# Varying an antibody Fv against chicken TBC1D23

The surface covered by the modelled binder was a patch of helices and adjoining loop residues on TBC1 domain family member 23 (TBC1D23) from Gallus gallus. It joined a stretch near the start of the target sequence with helical residues farther along.

Target sequence: QLPADLRAKVWKIALNVVGKGDSLASWDGCLDLPEQSIIHKDCQELIDRLSVPEDEKSVLLLDIESVITFYCKSRNVKYSSCLGWIHLLRPLVHLRLPRSDLYNCFYAIMNKYIPRDCFLKGRPFHLFRLLLQYHEPELCSFLDTKKMTPDSYALNWLGSLFSYYCSTEVTQAIWDGYLQQA

Starting Fv: VH: EVQLVQSGAEVKKPGESLKISCKGSGYSFTSYWIGWVRQMPGKGLEWMGIIYPGDSDTRYSPSFQGQVTISADKSITTAYLQWSSLKASDTAMYYCARDYYGSGSLYMDVWGQGTLVTVSS VL: DIVMTQTPLSSPVTLGQPASISCRSSQSLVHSDGNTYLSWLQQRPGQPPRLLIYKISNRFSGVPDRFSGSGAGTDFTLKISRVEAEDVGVYYCMQGTHWPYTFGGGTKVEIK

Binder residues are marked HC (heavy chain) or LC (light chain), and numbering is sequential along each chain. Nothing was measured at the bench: every structure and outcome was computed. Each variant was built from and compared with the parent sequence, the best design up to that point.

## 1. HC G54D, S56E and G104Y with LC S32E

Per the predictions, HC G54D, S56E and G104Y with LC S32E appeared to boost binding greatly. The starting Fv had no reliable placement on the target, whereas this variant settled onto it. In CDR-H2, HC Asp54 formed a salt bridge with target Lys112 and both packed against and hydrogen-bonded to target Asn16, side-chain interactions that glycine cannot offer.

HC Tyr104 in CDR-H3 lay against target Gly21 and Asp22, while HC Glu56 only grazed target Tyr107 and Asn111. LC Glu32 brought a potentially repulsive charge near target Asp22. The contacts suggested HC Asp54 as an anchor, although no change was isolated. All four were carried forward.

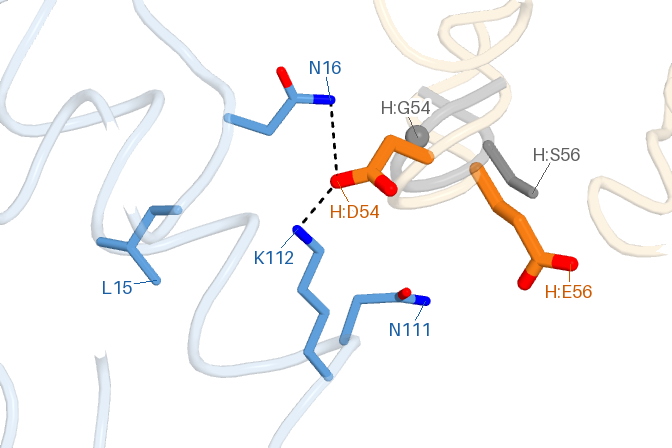
HC G54D and S56E are shown with target Leu15, Asn16, Asn111 and Lys112, with old side chains gray, new ones orange and target residues blue. Here and below, any dashes link polar atoms that lie close in one sampled model; the description keeps to bonds found in a majority of the models.

## 2. HC L106G with LC W99F

Basically, HC L106G with LC W99F pushed predicted binding sharply downward. In the parent, LC Trp99 in CDR-L3 had rested on target Ser26, and HC Leu106 in CDR-H3 had made no lasting contact. The variant could not be placed reliably. Both side chains shrank, but the contacts did not explain so large a loss. Neither change was kept.

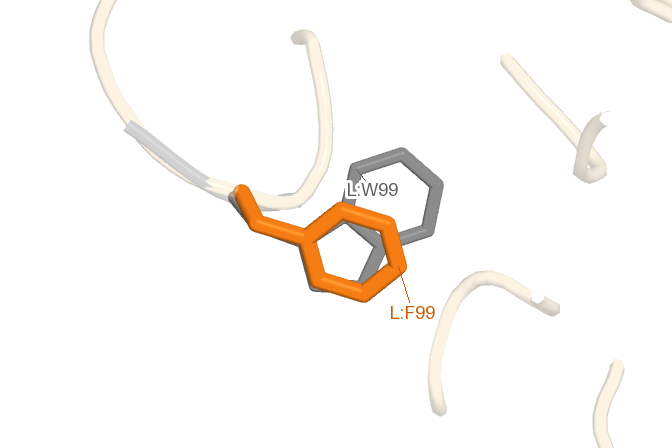
LC W99F is shown with the parent laid onto the new pose and no target residue near enough to draw.

## 3. LC D33E and W99F

With LC D33E and W99F in place, the binder roughly matched the parent sequence in predicted binding. LC Phe99 lay against target Ser26 as tryptophan had, suggesting that a smaller aromatic ring sufficed. Neither acid at LC position 33 engaged the target.

HC Arg59 lost a hydrogen bond to the target Ser23 backbone but gained packing against target Ser26, and HC Ser103 bonded to the target Asp22 backbone. The parent was retained.

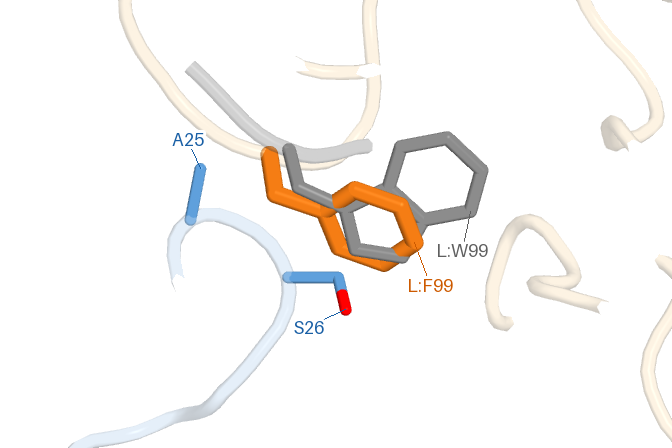
LC W99F is shown beside target Ala25 and Ser26.

## 4. HC S103E and V110P

In the HC S103E and V110P variant, the modelled bond with the target was weaker than in the parent sequence. HC Ser103 in CDR-H3 had skimmed target Gly19 and Lys20, whereas glutamate leaned on target Gly21. HC position 110 stayed out of contact.

Hydrogen bonds appeared from HC Glu56 to target Tyr107 and from HC Tyr101 to target Asp22. However, HC Ser31 lost its bond to target Asn16, and HC Arg59 lost both its bond to target Ser26 and its packing against target Phe70. Proline may have distorted the base of CDR-H3, but it was not tested alone. Both changes were dropped.

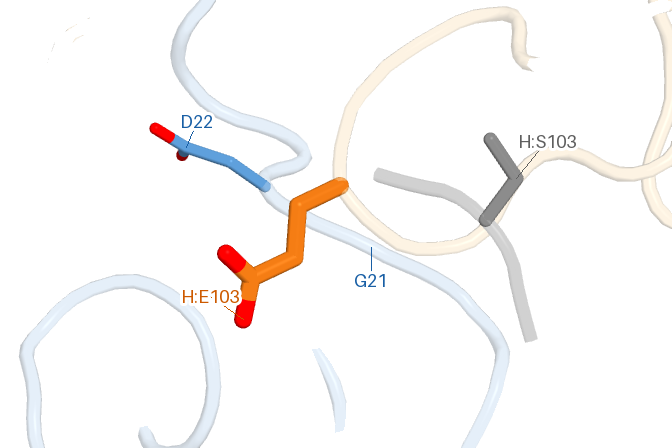
HC S103E is shown with target Gly21 and Asp22, with the parent laid onto the new pose.

## 5. HC E56Y, G102L and Y104S

HC E56Y, G102L and Y104S, when compared with the parent sequence, produced far looser predicted binding. No dependable pose remained. HC Glu56 had brushed target Tyr107 and Asn111, HC Gly102 had brushed target Gly19, and HC Tyr104 had covered target Gly21 and Asp22. Losing that ring or adding bulk at the other positions could each have been responsible. The parent stood.

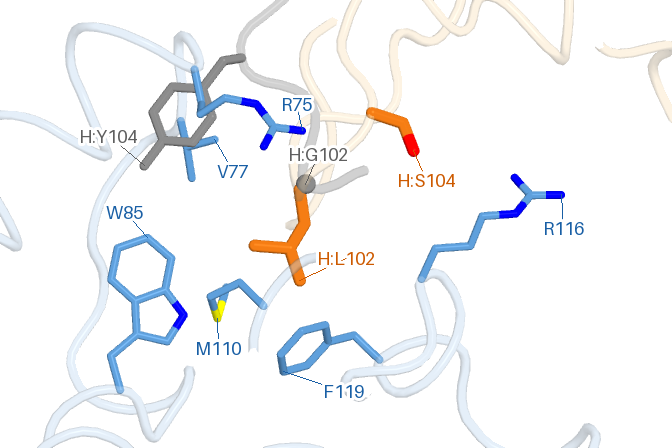
HC Y104S and G102L are shown with target Arg75, Val77, Trp85, Met110, Arg116 and Phe119, with the parent laid onto the new pose.

## 6. HC D99L and S103E with LC G96A and W99F

Per the run, HC D99L and S103E with LC G96A and W99F appeared to boost predicted binding. LC Phe99 lay against target Ala25 and Ser26, where tryptophan had reached only the serine. An alanine methyl group is a plausible partner for a nonpolar ring. HC position 99 and LC position 96 made no stable contact before or after, and HC position 103 gave up its faint contact with target Gly19 and Lys20.

HC Asp54 gained packing against target Lys112, while HC Arg59 lost its hydrogen bond to target Ser26 and HC Tyr104 its packing against target Asp22. The gain could not be assigned to one change, and all four were carried forward.

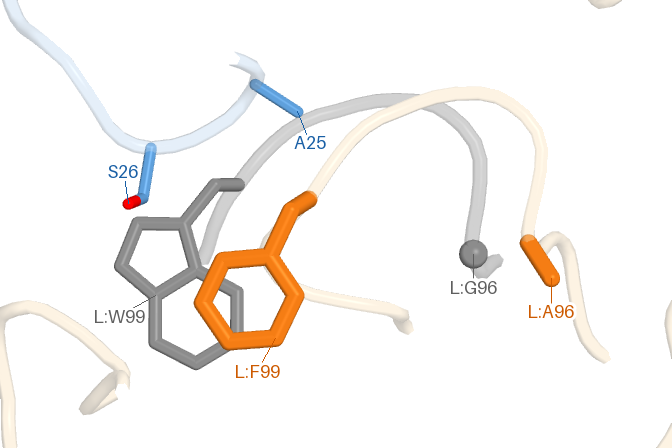
LC W99F and G96A are shown with target Ala25 and Ser26.

## 7. HC I50M, L106G and M108F with LC D33E

Basically, HC I50M, L106G and M108F with LC D33E left predicted binding about where it was. None of these positions steadily touched the target in either design. HC Arg59, Tyr101 and Tyr104 gained contacts with target Ser26, Val18 and Asp22, respectively, while HC Asp54 lost its packing against target Lys112. HC L106G was tolerated here, so the loss in variant 2 probably depended on sequence context. The parent was kept.

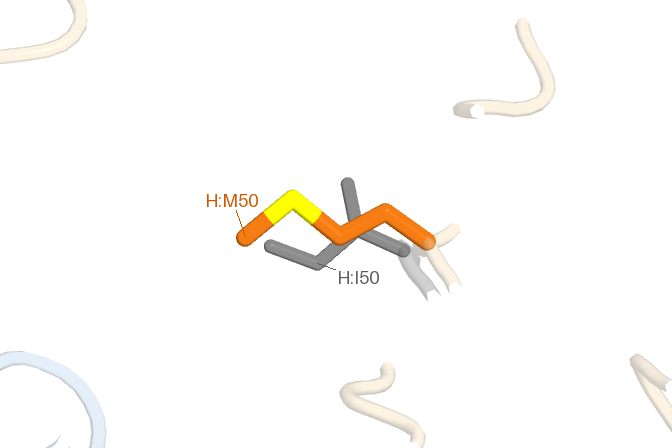
HC I50M is shown with no target residue near enough to draw.

## 8. HC Y100D with LC Y101L

With HC Y100D and LC Y101L in place, the binder was predicted to roughly match the parent sequence. Neither tyrosine had held a steady contact, and of their replacements only HC Asp100 grazed the target, at Gly19. New hydrogen bonds joined HC Trp33 and Gly102 to the target Gly19 backbone, and HC Arg59 to target Ser23. Contacts lost at target Asn16, Gly21 and Phe70 may have offset them. Neither change was adopted.

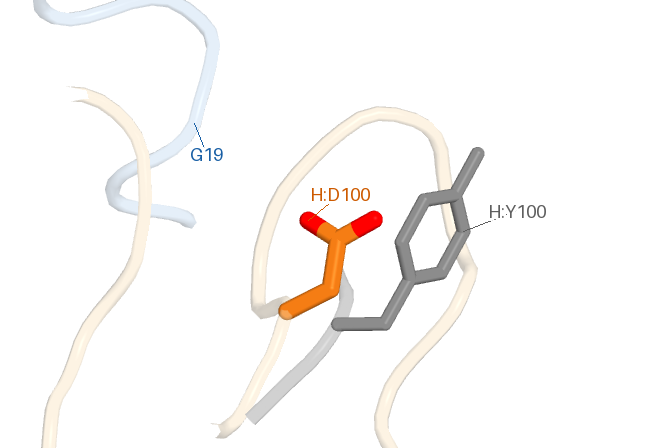
HC Y100D is shown beside target Gly19.

## 9. HC S105Y

In the HC S105Y variant, the computed bond with the target was about as strong as in the parent sequence. Neither side chain at this CDR-H3 position engaged the target, which probably explained the tolerance for a large ring. HC Arg59 and Tyr101 gained hydrogen bonds to target Ser26 and Gly21, respectively, while LC Phe99 slipped off target Ala25. The parent stayed.

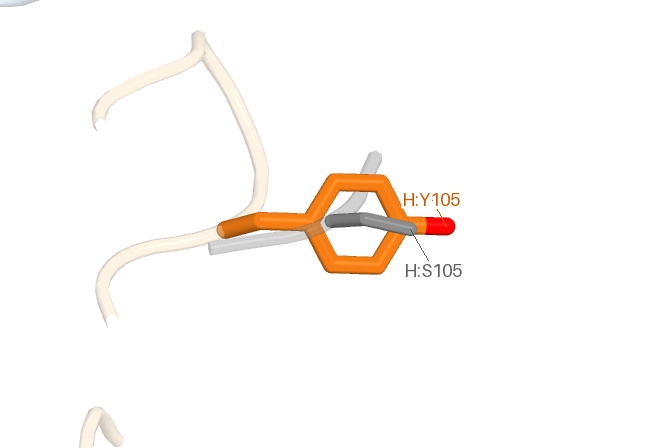
HC S105Y is shown with no target residue within drawing range.

## 10. HC D54Y

HC D54Y, when compared with the parent sequence, produced much looser predicted binding. The aspartate had hydrogen-bonded to target Asn16, paired with the charge of target Lys112 and packed against both. With tyrosine, the Fv had no trustworthy placement. A bulky, neutral ring cannot form that salt bridge, so this single change supported the inference that a short acid suited the site. HC Asp54 was retained.

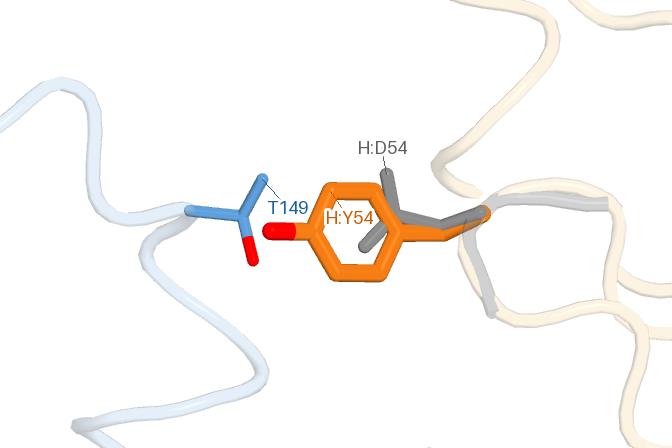
HC D54Y is shown with target Thr149, with the parent laid onto the new pose.

## 11. HC Y107W

Per the predictions, HC Y107W appeared to be neutral. Neither ring at this CDR-H3 position made a lasting target contact. HC Arg59 gained a hydrogen bond to target Ser26, while packing was lost between HC Asp54 and target Lys112 and between LC Phe99 and target Ala25. The change was set aside.

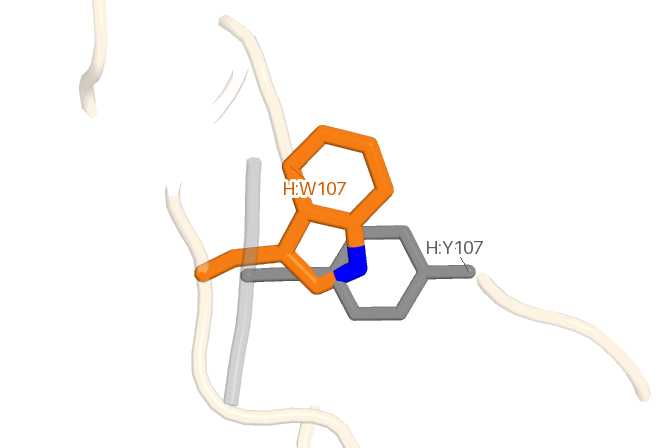
HC Y107W is shown with no target residue close enough to include.

## 12. HC I50M with LC D33E and Y101L

Basically, HC I50M with LC D33E and Y101L nudged predicted binding slightly upward. None of the three positions held a target contact before or after. HC Tyr52 gained packing against target Gly19, and HC Arg59 gained a hydrogen bond to target Ser26, suggesting an indirect adjustment of CDR-H2. Each change had already appeared in a neutral combination, and none could be credited alone. All three were carried forward.

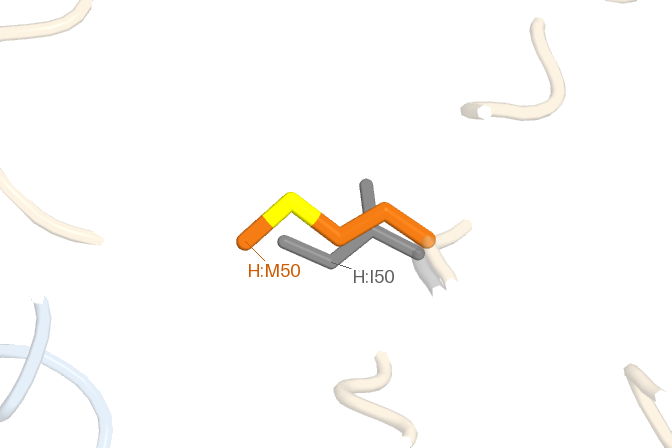
HC I50M is shown without target residues, none being near enough to draw.

## 13. HC Y52H

With HC Y52H in place, the binder fell far short of the parent sequence in predicted binding. HC Tyr52 in CDR-H2 had lain across target Gly19 and Lys20 and hydrogen-bonded to the target Asn16 backbone. The variant found no reliable pose, perhaps because the smaller histidine could not supply both the packing and the reach. Tyrosine was kept.

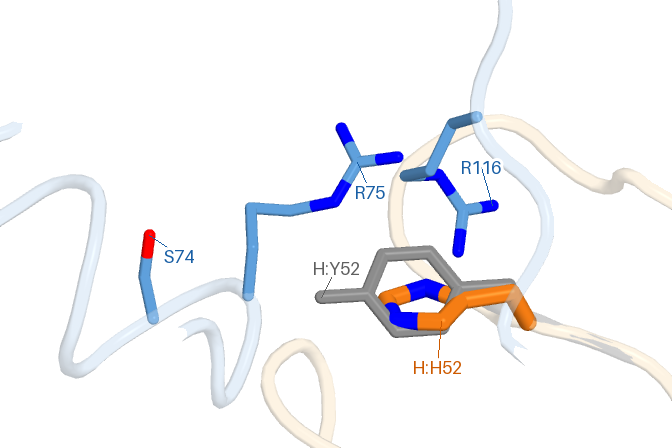
HC Y52H is shown with target Ser74, Arg75 and Arg116, with the parent laid onto the new pose.

## 14. HC T30N

In the HC T30N variant, the predicted bond with the target was weaker than in the parent sequence. This CDR-H1 position kept its backbone hydrogen bond to target Asn16, so the cost seemed indirect. HC Asp54 lost its hydrogen bond to target Asn16, HC Tyr101 lost its bond to target Asp22, and LC Glu32 approached that same target acid. New bonds from HC Asp55 to target Asn111 and from HC Arg59 to target Ser23 apparently did not compensate. Threonine was retained.

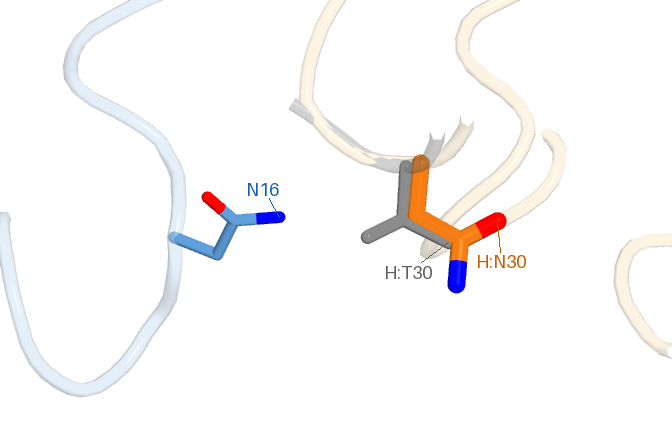
HC T30N is shown beside target Asn16.

## The resulting design and the target's preferences

Variant 12 was the best overall, carrying HC I50M, G54D, S56E, D99L, S103E and G104Y with LC S32E, D33E, G96A, W99F and Y101L. Its predicted binding was far better than that of the starting Fv, although confidence in its interface was only moderate.

Final Fv: VH: EVQLVQSGAEVKKPGESLKISCKGSGYSFTSYWIGWVRQMPGKGLEWMGMIYPDDEDTRYSPSFQGQVTISADKSITTAYLQWSSLKASDTAMYYCARLYYGEYSLYMDVWGQGTLVTVSS VL: DIVMTQTPLSSPVTLGQPASISCRSSQSLVHEEGNTYLSWLQQRPGQPPRLLIYKISNRFSGVPDRFSGSGAGTDFTLKISRVEAEDVGVYYCMQATHFPLTFGGGTKVEIK

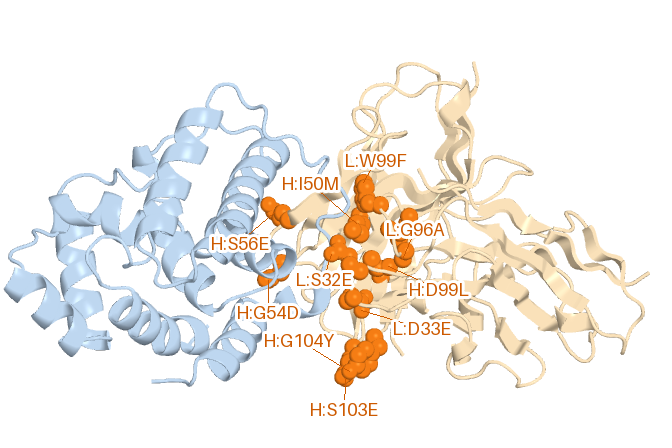
The whole final complex is shown with the target pale blue, the binder pale orange and side chains that differ from the start as orange spheres.

The predictions favored an acidic CDR-H2 facing the target's lysines. The clearest preferences were a short acid at HC position 54, meeting target Asn16 and Lys112, and tyrosine at HC position 52, lying over target Gly19 and Lys20. Target Lys20 also formed salt bridges with HC Asp55 and Asp57 and was flanked by the rings of HC Trp33 and Tyr101, although those positions were never varied.

Around this core, the small polar HC Thr30 and Ser31 hydrogen-bonded to target Asn16. HC Arg59 bonded to target Ser23 and Ser26 despite lying near the like charge of target Lys20, and an aromatic ring at LC position 99 covered target Ala25 and Ser26.

Larger rings at HC positions 105 and 107 brought no computed gain, and combined changes involving CDR-H3 went either way. Above all, the predictions favored leaving the network around target Asn16 and Lys20 intact, avoiding a bulky neutral ring at HC position 54, histidine at HC position 52 and asparagine at HC position 30.